# Fitting a minibinder to a DUF6036 protein

How does a small protein cover a site that is both oily and charged? On this DUF6036 domain-containing protein from Nitrosotenuis, aromatic and aliphatic side chains lie among acids and bases, and a binder must bury the former without stranding the latter. Every structure and binding outcome here is computed, not measured.

Target: MKPLVREAIDINKELDGVIFIGAIAVYFHTKTMRESQDIDFAMVKPISDKELEEKDYKTRQEGRKQVTRTPRGVKIDIFSHDVSGIPINVIKDTSVEIQEGKAKIRVIGLEALLVAKHRAQRDQDVEDIKELVRRKHKSINYEILRQISQNDTEYEQIMTAINFWKNS

Starting binder: GLPGETPGERAERITRKVISFIRWVPLSFKVYVKEQLERYADGEITEDEAVANIRNGAEALIGALIRFIRKQLAQ

In silico complex, binder last:
Amino acid sequence: MKPLVREAIDINKELDGVIFIGAIAVYFHTKTMRESQDIDFAMVKPISDKELEEKDYKTRQEGRKQVTRTPRGVKIDIFSHDVSGIPINVIKDTSVEIQEGKAKIRVIGLEALLVAKHRAQRDQDVEDIKELVRRKHKSINYEILRQISQNDTEYEQIMTAINFWKNS
Amino acid sequence: GLPGETPGERAERITRKVISFIRWVPLSFKVYVKEQLERYADGEITEDEAVANIRNGAEALIGALIRFIRKQLAQ
Repeated sequence: MKPLVREAIDINKELDGVIFIGAIAVYFHTKTMRESQDIDFAMVKPISDKELEEKDYKTRQEGRKQVTRTPRGVKIDIFSHDVSGIPINVIKDTSVEIQEGKAKIRVIGLEALLVAKHRAQRDQDVEDIKELVRRKHKSINYEILRQISQNDTEYEQIMTAINFWKNS
Repeated sequence: GLPGETPGERAERITRKVISFIRWVPLSFKVYVKEQLERYADGEITEDEAVANIRNGAEALIGALIRFIRKQLAQ
């Protein structure tokens, strides 16, 4: 088991209501993962700095920004309002449960993940869209994708990307 | 067109949709080219195959963009 995947499982045991997003979510959907050092997750109920501190999750100034690390030193980012403009309740409502070994892990749904990466538009996000589409295009719920998309134009942009990677 | 929309307003609306998407082609091409060159370096495909794939990928990406633009113009 990859160290970052084990860390996600540990976070899932230590904190309630975690919904994994980002690169680790690509792993849970595809069982492949580019190198990553961080774990991103959403929580509908915000967790306070005090509650994190009590669980030995430490926030410190590192350079120009505040960084939160797990007890094992892994950098995390927690999202409680939105993920790339997708409301956190939509993230929860469209999330899925994935079995990883004996653990049941809640993960951002395939459709919301595609929308989030489409909006981010970094090289790594395009790479992730490629992997998600090639491995999981048959699992995409297009009604959910349309509902999460801001409007028909965004839906059509994402469909264009899906069709390209599906056929290439 | 939208109800009451002038030809100028339609052009601006379509332009915004196209411009908001136009960056997708070079980003996707970069990712696709990198993949083909890695496959070549790993011995999975030949140089000629990589070049053909890159050409075909470019044509497919441009075709996809043109189809998107045509769909916007038809609305």

The binder has two helices and 75 residues, so residues numbered above 100 are the target's. Each candidate is built on and compared with the template, the best design so far, and replaces it only by improving on it.

## Around F164 and W165

Y32 rests on the target's W165, and L61 on F164. Do Y32F and L61E preserve, improve or reduce binding? Predicted binding falls sharply. F32 reaches F164, W165 and S168, but E61 puts a carboxylate against F164, probably a costly place to bury charge.

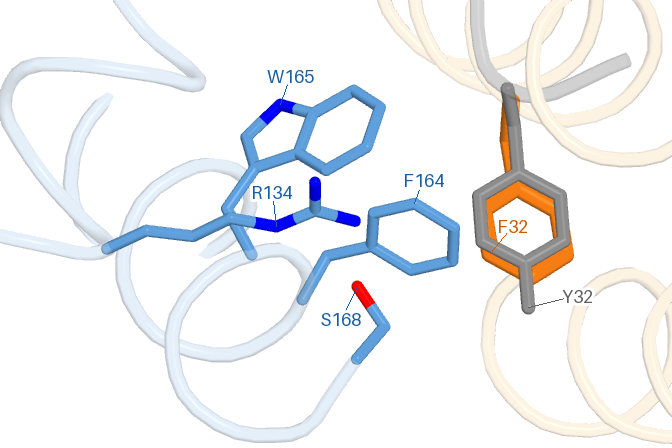
Y32F near the target's F164, W165 and S168, with the old side chain gray, the new one orange and target residues blue. In every panel, a dashed line is a polar contact in that particular model; the text follows the consensus of the predictions, so the two can differ.

What comes of S28L with Y32F, where both old residues touch W165? Predicted binding improves, and this becomes the template. L28 packs against A161 and W165, while F32 again spreads over F164, W165 and S168. The pair likely makes a better nonpolar cover, and Y32F's presence here points to L61E as the earlier problem.

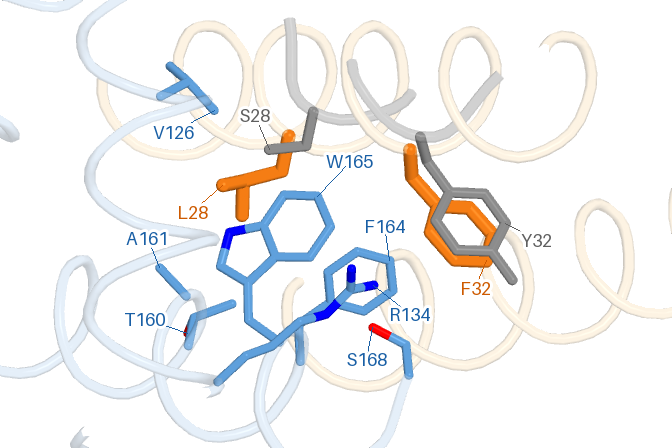
S28L and Y32F beside the target's A161, F164, W165 and S168.

K34 grazes E127, and L61 leans on F164. How does a candidate with K34L and L61G compare? It is predicted to bind far more weakly. Neither new residue holds a target contact. Glycine may both leave a cavity and loosen the second helix.

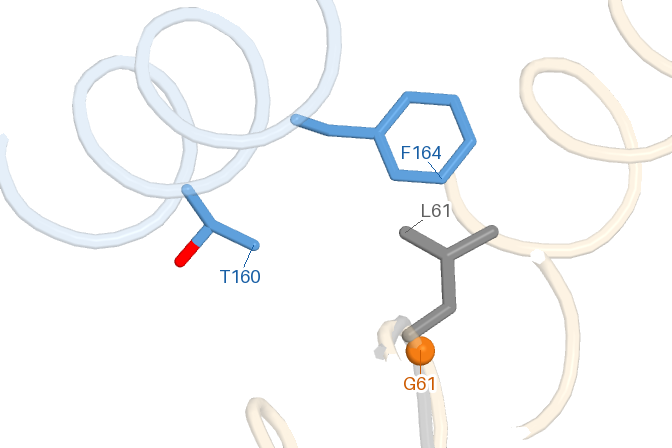
L61G near the target's T160 and F164.

F32 covers F164, W165 and S168, while I66 has no steady target contact. Does binding change with F32H and I66E? Predicted binding is preserved, so the template stays. H32 keeps only F164 and E66 makes no lasting contact, suggesting that position 32 tolerates a more polar ring.

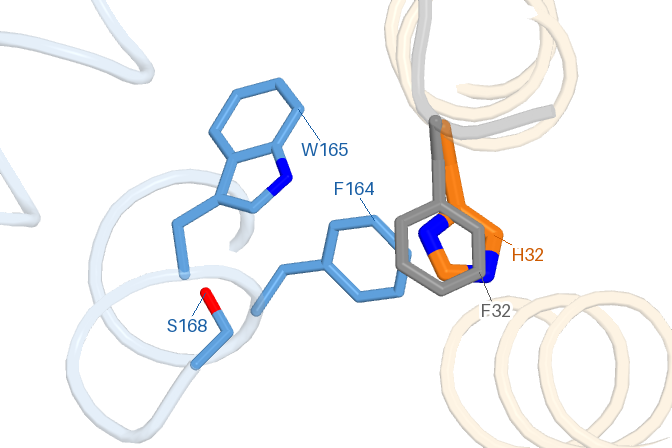
F32H beside the target's F164, W165 and S168.

What happens when K30N and L61Y replace a salt bridge partner of D123 and the leucine against F164? Modelled binding is badly impaired. Both contacts disappear. Asparagine is short and uncharged, and tyrosine may not fit the leucine's space, so either could be responsible.

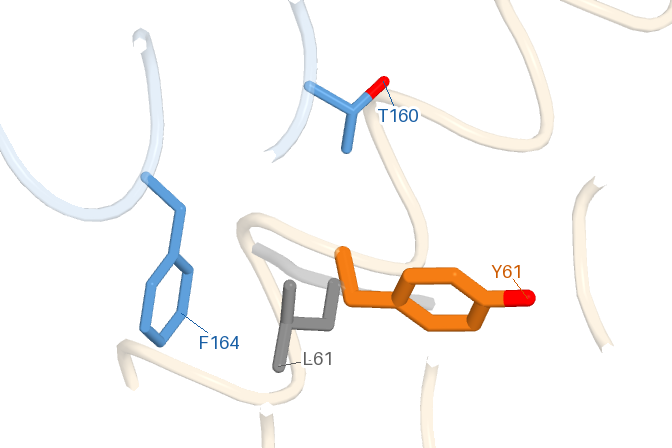
L61Y near the target's T160 and F164.

## Along the first helix

S20 hydrogen-bonds to Q157, and F21 lies across E156, Q157 and T160. How does the binder fare with S20E and F21L? It is expected to bind more weakly. E20 only brushes Q157, L21 loses E156, and the binder's W24 loses its hydrogen bond to the Q157 backbone. The original pair may help seat that tryptophan.

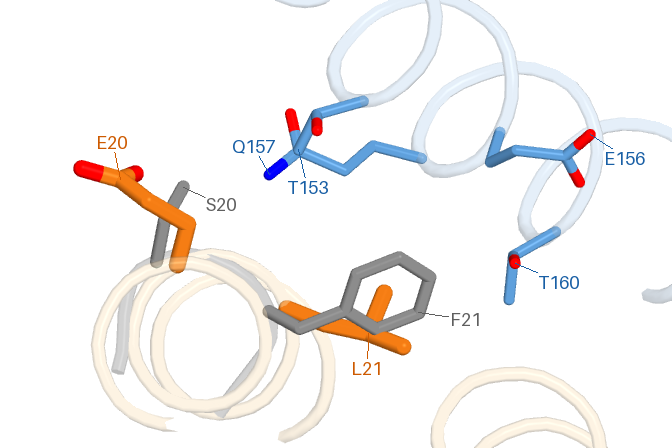
S20E and F21L facing the target's E156, Q157 and T160.

Neither I19 nor P26 steadily touches the target. Do I19T and P26S affect binding? Predicted binding improves, making this the template. The new residues also stay off the target, but L27 gains contacts with D123 and V126. Removing proline may relax the helix, though the edits are not tested separately.

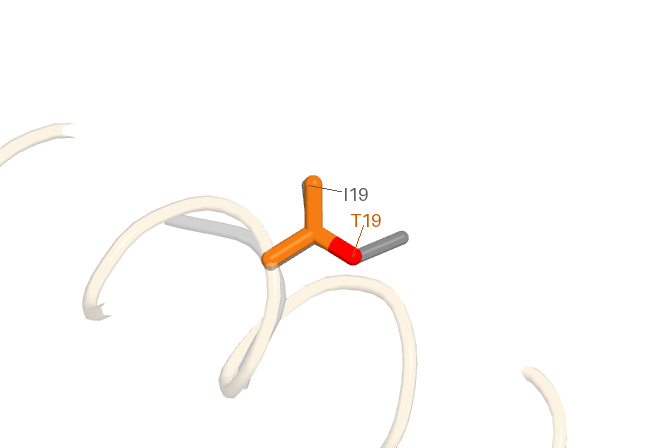
I19T, with no target residue close enough to draw.

V31 packs against V126, E127 and W165, and E35 forms salt bridges with K130 and R134. What follows from V31R and E35Y? Predicted binding is impaired. R31 pairs with E127, but the binder's K34 loses its own bridge to that acid, and Y35 offers only a hydrogen bond to R134. The new ion pair may simply displace an existing one.

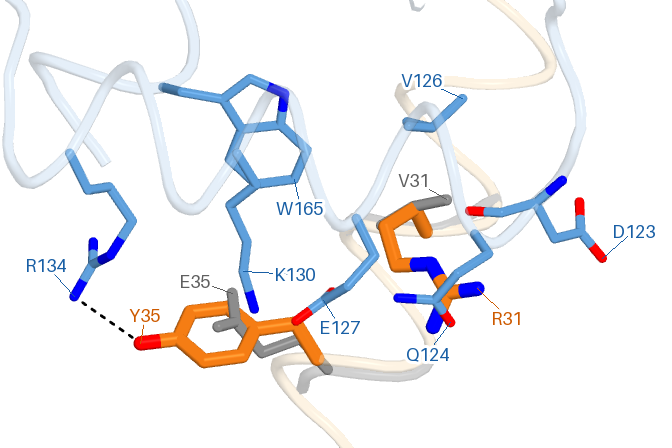
V31R and E35Y near the target's V126, E127, K130, R134 and W165.

## The target helix from T153 to W165

F21 touches E156, Q157 and T160, and L61 touches F164. How does a candidate carrying F21W and L61I compare? It binds more weakly in the model. Both new residues keep those partners, yet the binder's F68 comes away from T153 and E156. The altered shapes may nudge the second helix aside.

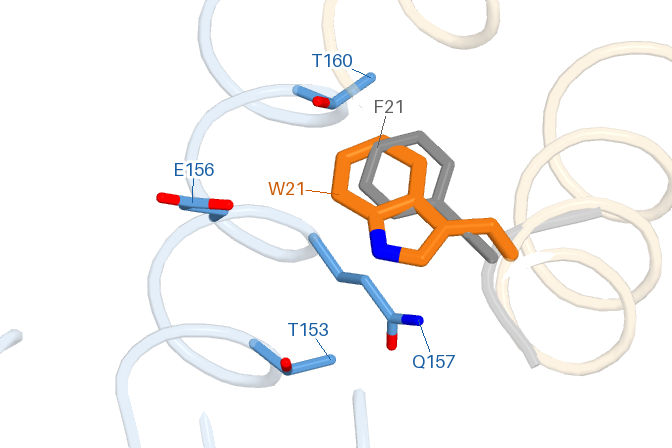
F21W against the target's E156, Q157 and T160.

Is binding preserved when L61T and F68I replace the residues resting on F164 and on T153 and E156? Predicted binding is reduced. T61 merely grazes F164, as I68 does E156. These smaller, beta-branched side chains probably lack the reach.

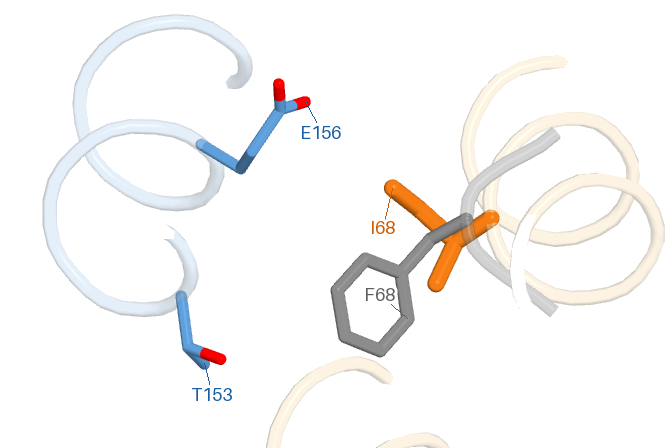
F68I near the target's T153 and E156.

L28 sits against A161 and W165, while G57 lightly touches F164. What is the effect of L28P and G57E? Computed binding is severely impaired. Both new residues contact F164, but W24 loses V126 and I129. Proline likely distorts the first helix, and glutamate brings charge to an aromatic surface.

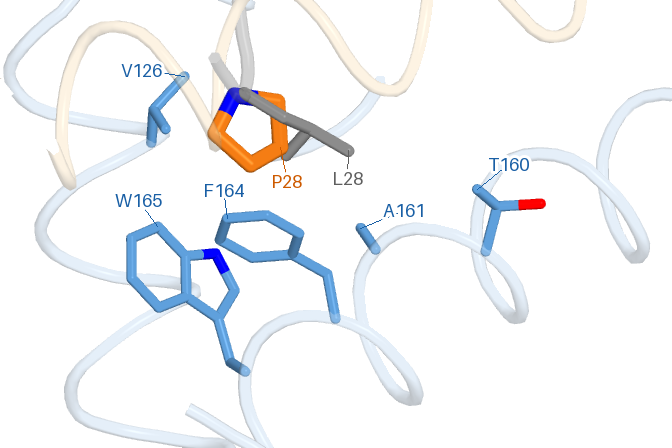
L28P near the target's A161, F164 and W165.

In this template F32 spans F164 and W165, with G57 at the edge of F164. How do F32T and G57F fare? The candidate is predicted to bind more weakly. Both meet F164, but T32 misses W165. Since histidine also gave up W165 without evident cost, threonine's shape or crowding by F57 seems a likelier cause.

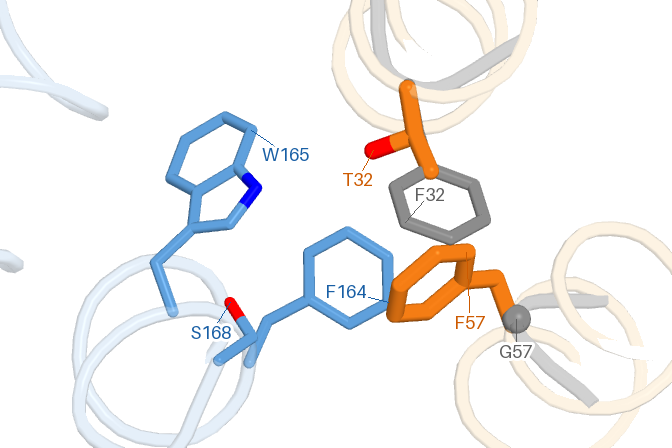
F32T and G57F around the target's F164 and W165.

F32 and A60 both touch F164, and F32 also reaches W165. Do F32L and A60L alter binding? Predicted binding is preserved. The leucines keep the same partners, so position 32 apparently need not be aromatic, and position 60 seems to have room to spare.

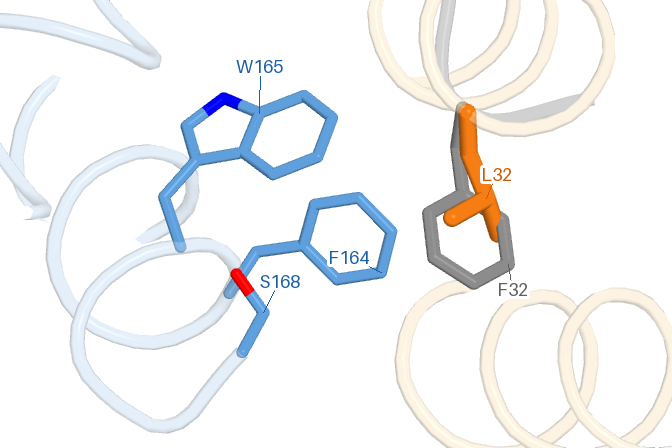
F32L beside the target's F164, W165 and S168.

What results from V25I, at a position without steady target contact, together with F32H on the F164 and W165 patch? Modelled binding is essentially unchanged. I25 just brushes T160 and H32 keeps only F164. New contacts from L28 to T160 and V31 to K130 may compensate.

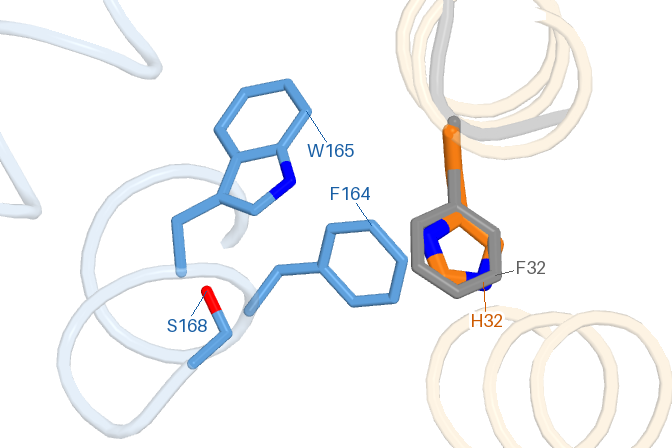
F32H near the target's F164, W165 and S168.

A52 holds no target contact, while F32 has its two aromatic partners. How does F32H with A52R compare? It is expected to bind about as well as the template. H32 again settles on F164, and R52 stays off the interface, where its charge probably matters little.

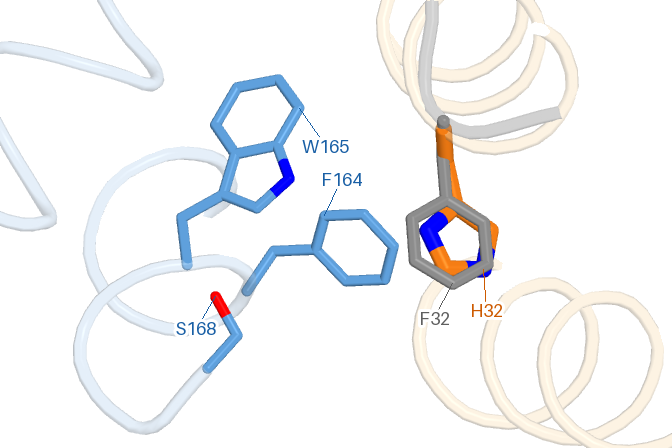
F32H alongside the target's F164, W165 and S168.

## The charged edge and the aromatic patch

K34 forms a salt bridge with E127, and L61 packs against F164. What do K34E and L61E do to binding? Predicted binding is reduced. E34 sits near the acidic D123 and E127, where repulsion is likely, and E61 again presses charge against F164. Both may contribute.

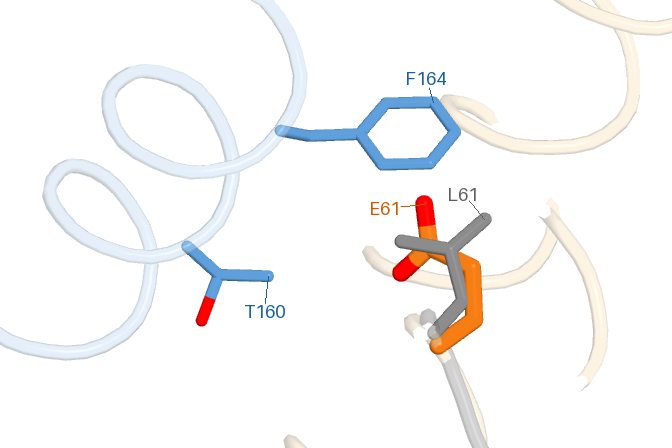
L61E near the target's T160 and F164.

L28 contacts A161 and W165, and E35 pairs with K130 and R134. What is the outcome of L28V and E35V? Computed binding is about the same. V28 packs against F164 and W165, while V35 only skims K130. The lost salt bridges may be worth little, perhaps because water competes for those charges.

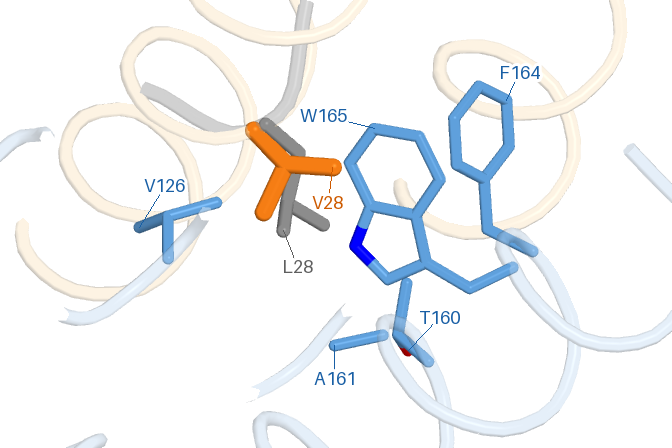
L28V near the target's A161, F164 and W165.

## What this target wants

The best design carries I19T, P26S, S28L and Y32F. Its interface is confidently modelled, and it is predicted to bind far better than the starting binder.

Final binder: GLPGETPGERAERITRKVTSFIRWVSLLFKVFVKEQLERYADGEITEDEAVANIRNGAEALIGALIRFIRKQLAQ

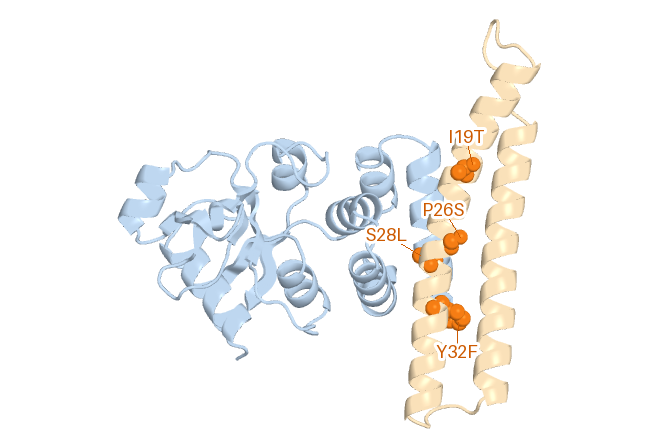
The final complex, with the target pale blue, the binder pale orange and the changed side chains as orange spheres.

The predictions favor a hydrophobic center. The binder's W24, never edited, nestles among H118, Q121, V126, I129 and A161 and hydrogen-bonds to the Q157 backbone, while L27 and V31 cover V126. Position 28 suits leucine or valine against W165, and position 32 accepts phenylalanine, leucine or histidine. Leucine is the choice at 61, against F164: every candidate replacing it fares worse, although each carries a second edit.

Around that center, the predictions favor keeping S20 beside Q157, phenylalanines at 21 and 68 near E156, and lysines at 30 and 34 facing D123 and E127. E35's salt bridges look more dispensable. Avoid proline in the middle of the first helix, acids against F164 or the acidic edge, and side chains at 61 or 68 too short to reach the target.